Side-chain replacements in a nanobody against a phage portal protein

The target is a phage portal protein from Burkholderia, possibly one domain of it: MSAAACILYSDVPERLLVSAIRHRDGVTEADLIAFDECPFSGEITETEHGTQIAFPWPRNRTMRHAIGDWLTHHGINFAVVM

The starting nanobody, numbered sequentially along its chain, is: QVQLQESGGGLVQAGGSLRLSCAASGNSISNYDMGWYRQAPGKEREFVAAILVFGKTNYADSVKGRFTISRDNAKNTVYLQMNSLKPEDTAVYYCASNYYDYWGQGTQVTVSS

The predicted pose of the binder on its target:
């Protein structure tokens, strides 16, 4: 599965960042972030266009709805990248 | 690849408790976000709870304060402790991994009034 729901770090409301937990995975070296009530961890990456967060975008519709609804509930625009 | 098997469902009276188990085989679940989902008759499958790879837990509003997700990495098993059960919790419960689109077979929970 290579699809991701990508957001700009700068688009995350500050209220969500205050309670978020960041963790660098010692095995995969991924820079992870977890938000309250979000069903998946996001991966933080630096790009030429700024800091992004990538969430899983699974094939399963229920899992997609879980992450998509969370993003939409908080007014965060996202793009699916294949 | 990971195979998931749910167990622990059954018939329980409202106000009662059940603990569901999700035993994983194959890869270690410690490397993945794991979740519980449920589907009531005639309804779409919905998110219930997640435990993220570094231990943060998240819950749907309808179960907060009543359900607790946990993980035992040594047993490669995820649990859902369900307390203060209501008839509205009646559903087939599935565990799932976000990285491989794997689902378990499901376990039926029936809460009688």
């Amino acid at each position: 599965m290579s699809a991701a729901a990508c957001i700009l770090y700068s688009d995350v409301p500050e209220r969500l960042l205050v309670s978020a937990i960041r963790h660098r995975d010692g095995v995969t070296e991924a820079d992870l972030i977890a938000f309250d009530e979000c069903p998946f961890s996001g991966e933080i990456t630096e790009t030429e266009h700024g800091t992004q967060i990538a969430f899983p975008w699974p094939r399963n519709r229920t899992m997609r709805h879980a992450i998509g609804d969370w993003l939409t509930h908080h007014g965060i625009n996202f793009a699916v990248v294949m | 690849q990971v195979q998931l098997q749910e167990s622990g469902g059954g018939l329980v009276q409202a106000g009662g408790s059940l603990r569901l188990s999700c035993a994983a085989s194959g890869n270690s679940i410690s490397n993945y976000d794991m979740g519980w989902y449920r589907q009531a008759p005639g309804k779409e499958r919905e998110f219930v709870a997640a435990i993220l790879v570094f231990g943060k837990t998240n819950y749907a509003d309808s179960v907060k304060g009543r359900f607790t997700i946990s993980r035992d990495n040594a047993k490669n098993t995820v649990y859902l402790q369900m307390n203060s059960l209501k008839p509205e919790d009646t559903a087939v419960y599935y565990c799932a991994s976000n990285y491989y689109d794997y689902w378990g077979q499901g376990t039926q929970v029936t809460v009688s009034s």

All structures here are models, and the effects on binding are computed estimates that no experiment has tested.

The first mutant, Asn98Ser in CDR3, leaves computed binding about the same. Both side chains lie against the target's Phe40, so the shorter serine apparently does as much as asparagine. The starting design remains the parent sequence.

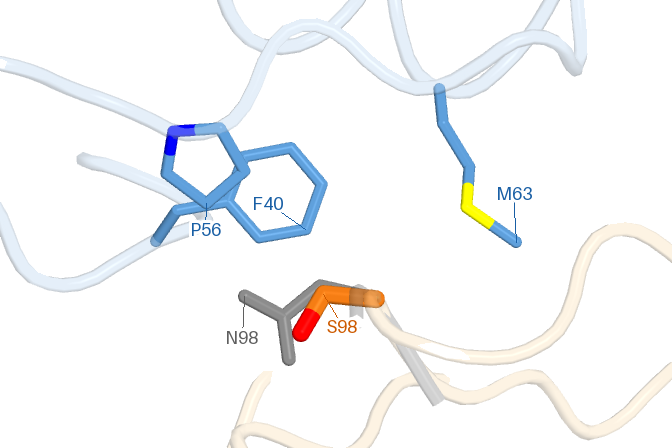
Asn98Ser near target Phe40, Pro56 and Met63, with the old side chain gray, the new one orange and the target's residues blue. Each close-up shows one of several predicted models, with close polar atoms joined by dashes; some don't hold up in repeat predictions, and the text doesn't count them.

With Leu52Tyr in CDR2, computed binding goes down. Leucine rests against the target's Ala34 and Phe40, a good nonpolar match, whereas the tyrosine mutant cannot be placed reliably. The ring may be too large, though the uncertain model cannot confirm that. Leucine stays.

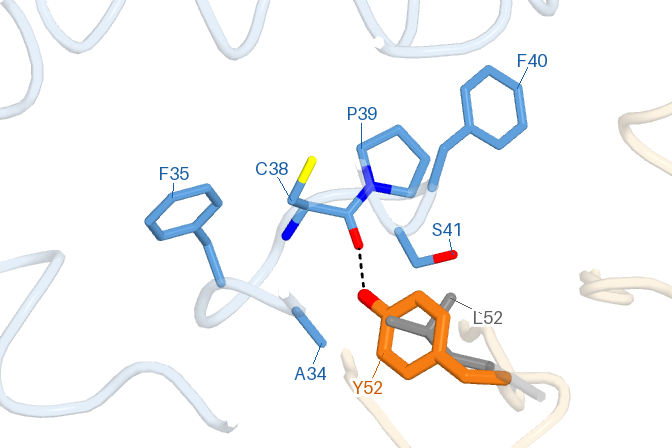
Leu52Tyr beside target Ala34, Pro39 and Phe40.

Asn98Tyr makes little difference to computed binding. The ring keeps the contact with the target's Phe40 and also reaches Pro56 and Pro58. Aromatic rings often sit well against prolines, but the wider contact brings no clear benefit, and the parent sequence is unchanged.

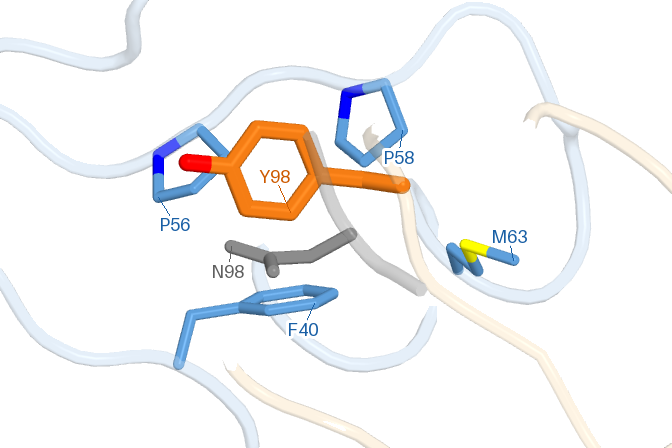
Asn98Tyr with target Phe40, Pro56 and Pro58.

Computed binding goes up with Phe54Ser in CDR2. Phenylalanine spreads across the target's Ile21, His23, Leu32 and Ala34, while serine touches only His23. The neighboring binder residue Val53, however, now meets Leu32. One reading is that removing the ring lets the loop settle more comfortably. This mutant becomes the parent sequence.

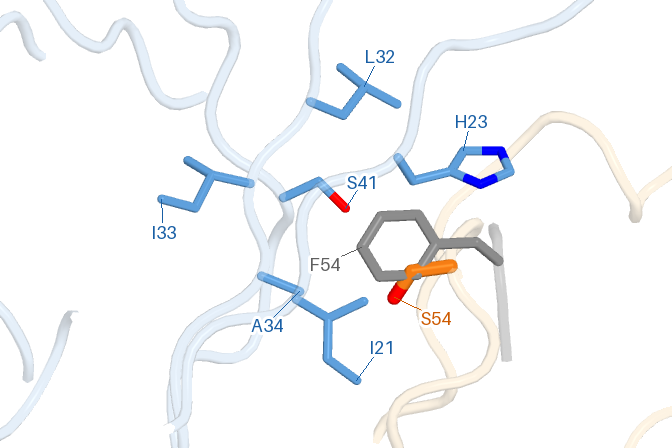
Phe54Ser facing target Ile21, His23, Leu32 and Ala34.

Asp101Trp, in CDR3, sends computed binding down and is discarded. Aspartate only grazes the target from Pro58 to Asn60 and at Met63, while tryptophan presses against Pro58 and Met63. That packing may not make up for losing a small, negative side chain near the target's positive Arg59.

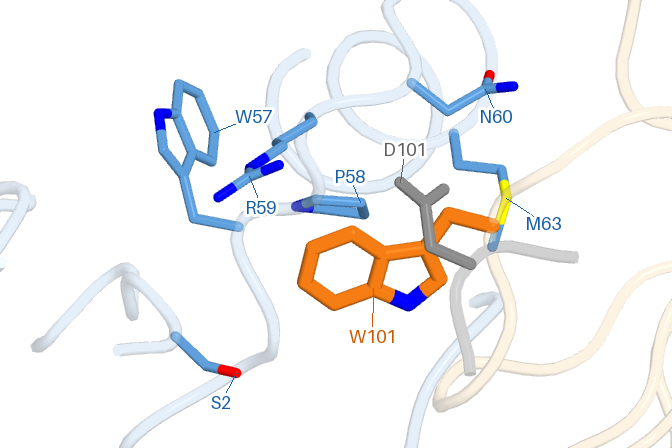
Asp101Trp near target Pro58, Arg59, Asn60 and Met63.

For Asp33Asn in CDR1, computed binding goes down sharply. Aspartate lies against the target's Phe40 and Ser41 and hydrogen bonds to both the backbone and side chain of Ser41. The mutant has no dependable modeled position. Asparagine is similar in size but trades an acceptor oxygen for a donor group and loses the charge, which suggests that the carboxylate itself matters. Aspartate is retained.

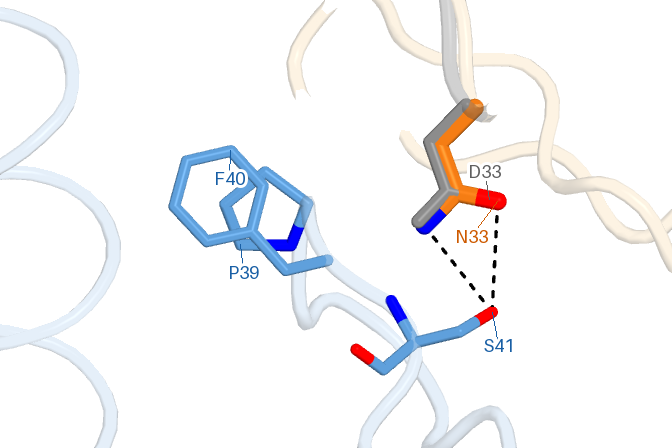
Asp33Asn beside target Pro39, Phe40 and Ser41.

Ala96Val, at the base of CDR3, makes computed binding go down. Valine turns alanine's glancing contact with the target's Met63 into proper packing, and the binder's Asn31 picks up target Val27. These gains do not explain the result, though a branched side chain might crowd the loop's base. Alanine stays.

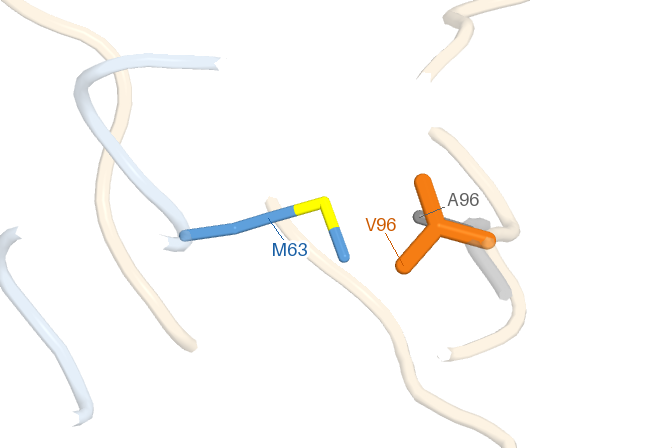
Ala96Val next to target Met63.

The next mutant is Val53Ile+Asn98Ser, and computed binding goes up. In CDR2, isoleucine follows valine in resting on the target's Leu32, with one more carbon to offer that nonpolar neighbor. Serine keeps the contact with target Phe40, and the binder's Asp101 gains a hydrogen bond to the backbone of target Asn60. Asn98Ser was neutral in the starting design, which points toward isoleucine, but Val53Ile is never tested alone. Both replacements enter the parent sequence.

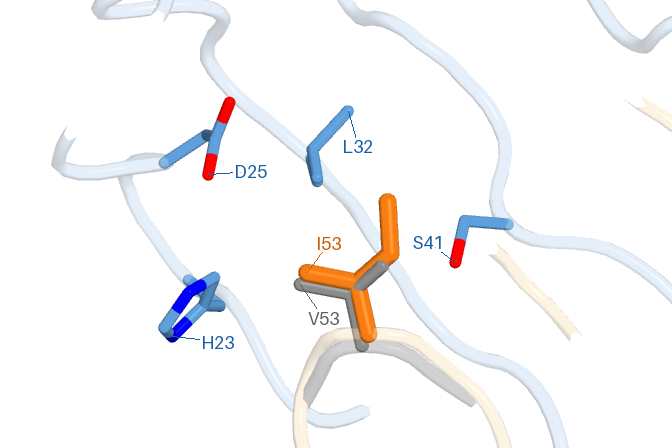
Val53Ile with target His23, Asp25 and Leu32.

When Ser97Leu is made in CDR3, computed binding goes down. Either residue merely brushes the target's Met63, so the changes lie elsewhere. The binder's Tyr99 gains target Pro56, and its Asp101 gives up packing and a backbone hydrogen bond at target Arg59 while gaining a hydrogen bond to Asn60. Binder Asn58 also loses target Asp36. Leucine perhaps rearranges the loop without adding useful contact of its own, and it is dropped.

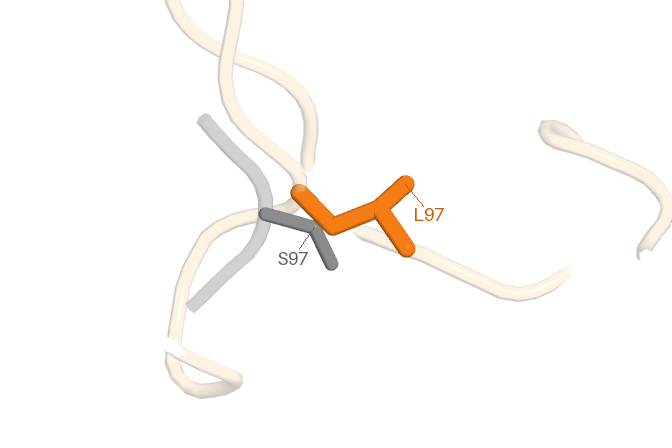
Ser97Leu, with no target residue close enough to be drawn.

With Tyr100Asn in CDR3, computed binding goes up. Tyrosine has no consistent contact with the target, and asparagine only skims Asn60 and Met63. The binder's Asp101 even loses its hydrogen bonds to the backbone of target Arg59 and Asn60. The contacts leave the gain unexplained, although shedding an unused ring might suit the loop. This is the new parent sequence.

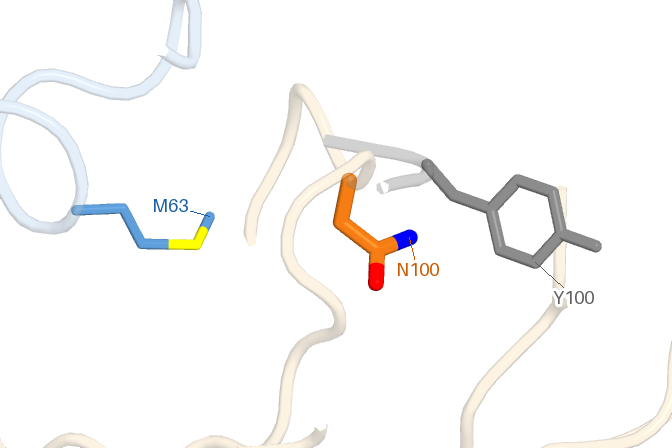
Tyr100Asn near target Met63.

Ser98Gln also makes computed binding go up and is carried forward. Serine by now touches the target's Phe40 and Pro56, and glutamine has the same partners. Its longer, flexible side chain may fit against them more closely. Size alone is an unlikely explanation, since tyrosine gave no gain here earlier.

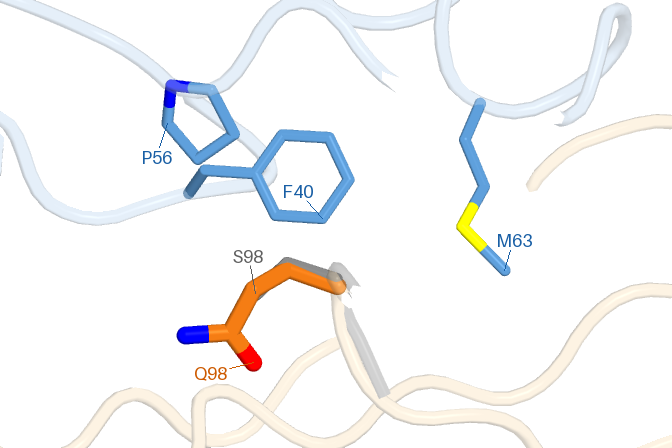
Ser98Gln with target Phe40, Pro56 and Met63.

Computed binding goes down steeply with Asp101Glu. Aspartate lies against the target's Arg59, but glutamate finds no stable partner, and the binder's Trp103 loses target Thr62. The charge is unchanged, so this result and the earlier tryptophan suggest that a short side chain matters here. The parent sequence keeps aspartate.

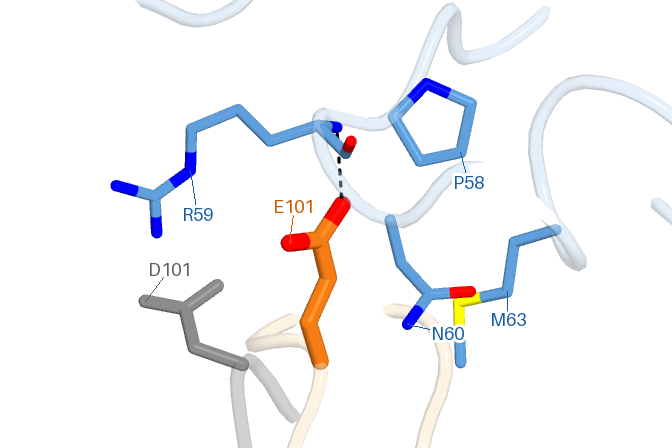
Asp101Glu near target Pro58, Arg59, Asn60 and Met63, with the old binder laid onto the new pose.

Under Ile53Pro, computed binding goes down. Proline still meets the target's Leu32, but the binder's distant Trp103 loses target Thr62. Because proline constrains the backbone, it may reshape CDR2 and shift how the nanobody sits. Isoleucine is kept.

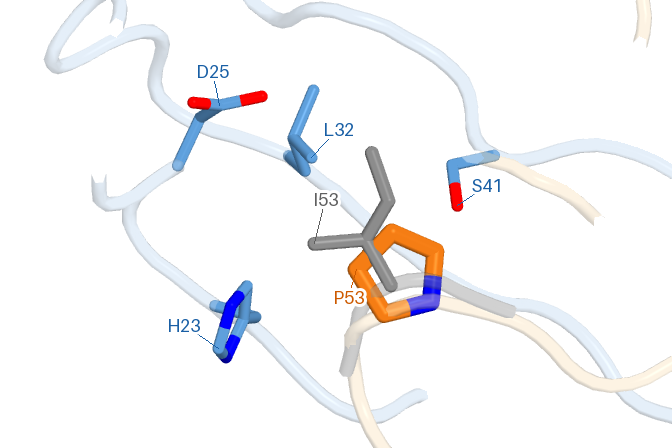
Ile53Pro with target His23, Asp25 and Leu32.

Asn58Lys in CDR2 makes computed binding go down by a wide margin. Asparagine hydrogen bonds to the target's backbone at Phe35, Glu37 and Cys38. Lysine keeps only the bond to Glu37, while lying along Glu37, Cys38 and Pro39. Other contacts shuffle, with binder Ile53, Ser54 and Lys56 losing target Leu32, His23 and Asp36, respectively. A positive charge looks attractive beside this acidic loop, but a short amide that both donates and accepts hydrogen bonds seems the better match. Asparagine stays.

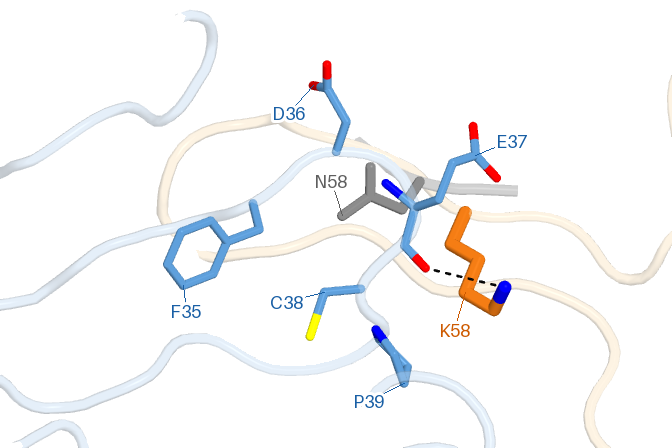
Asn58Lys along the target loop from Phe35 to Pro39.

For Ser54Met+Ser97Thr, computed binding goes far down. Methionine adds the target's Ile21 to serine's contact with His23, while threonine, like serine, hardly reaches Met63. Elsewhere, binder Arg45 and Gln98 gain hydrogen bonds, but binder Asn58 loses its bond to the backbone of target Phe35. Both positions have fared worse with larger residues before, so either replacement could be responsible. Neither is kept.

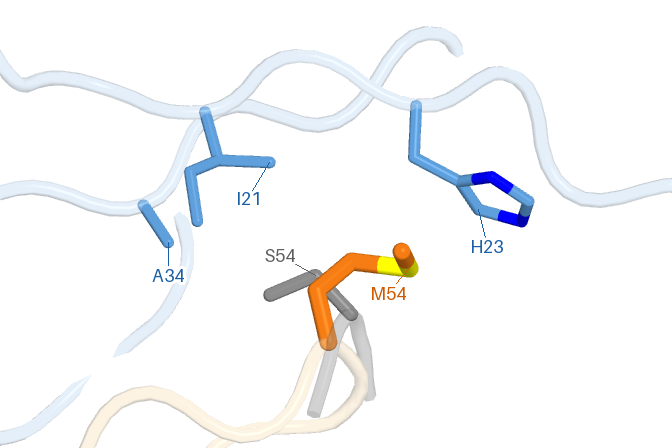
Ser54Met facing target Ile21, His23 and Ala34.

Ser54Arg makes computed binding go down. Arginine touches the target's Ile21 and His23 and hydrogen bonds to the backbone of Arg22, while binder Leu52 and Ile53 also gain contacts. As with phenylalanine, more contact accompanies a poorer prediction, which suggests that bulk here carries a cost. Serine remains.

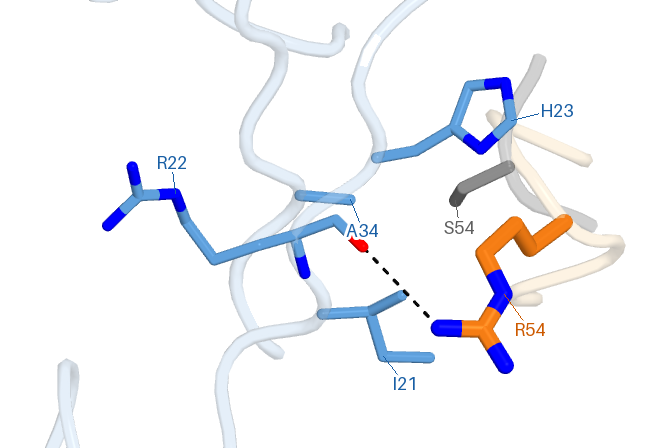
Ser54Arg with target Ile21, Arg22, His23 and Ala34.

With Leu52Asn, computed binding goes down heavily, and leucine is retained. The mutant cannot be positioned with any certainty, so its contacts are unknown. A polar amide is plausibly a poor substitute against the target's nonpolar Ala34 and Phe40. Together with the tyrosine result, this suggests that both shape and hydrophobicity count.

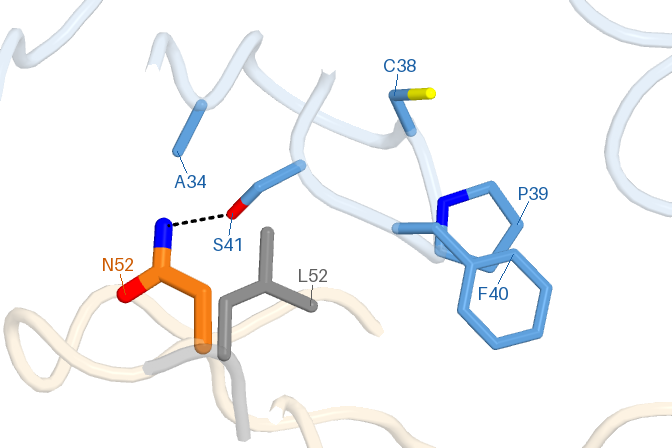
Leu52Asn beside target Ala34, Pro39 and Phe40.

The best design overall carries Val53Ile+Phe54Ser+Asn98Gln+Tyr100Asn relative to the start. Its computed binding is far higher, and its interface is modeled with confidence. Its sequence is: QVQLQESGGGLVQAGGSLRLSCAASGNSISNYDMGWYRQAPGKEREFVAAILISGKTNYADSVKGRFTISRDNAKNTVYLQMNSLKPEDTAVYYCASQYNDYWGQGTQVTVSS

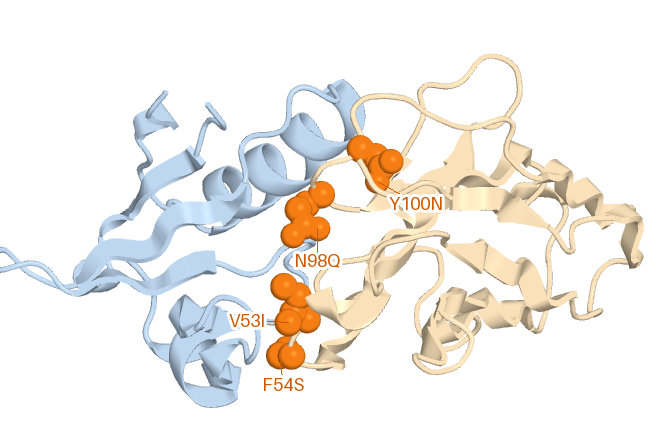
The final complex, with the target pale blue, the binder pale orange and side chains that differ from the start as orange spheres.

The predictions favor a binder that precisely matches the target's stretch from Ala34 to Ser41. That means aspartate at binder position 33 to hydrogen bond with Ser41, asparagine at 58 for the backbone of Phe35, Glu37 and Cys38, and leucine at 52 against Ala34 and Phe40. Around this core, they favor isoleucine at 53 on target Leu32, a small serine at 54 beside His23, glutamine at 98 on Phe40 and Pro56, asparagine over tyrosine at 100, and a short aspartate at 101 by Arg59.

Other modeled contacts are never varied, so their importance is untested. Binder Lys56, Lys64 and Glu44 form salt bridges with target Asp36, Glu37 and Arg61, respectively. Binder Phe47 and Ala50 cover target Pro39, and Tyr37, Arg45 and Trp103 gather around target Thr62.

The predictions argue against added bulk at binder positions 54, 96, 97 and 101, proline at 53, and even conservative replacements of the two aspartates. Against this target, they reward well-matched side chains more reliably than additional contacts.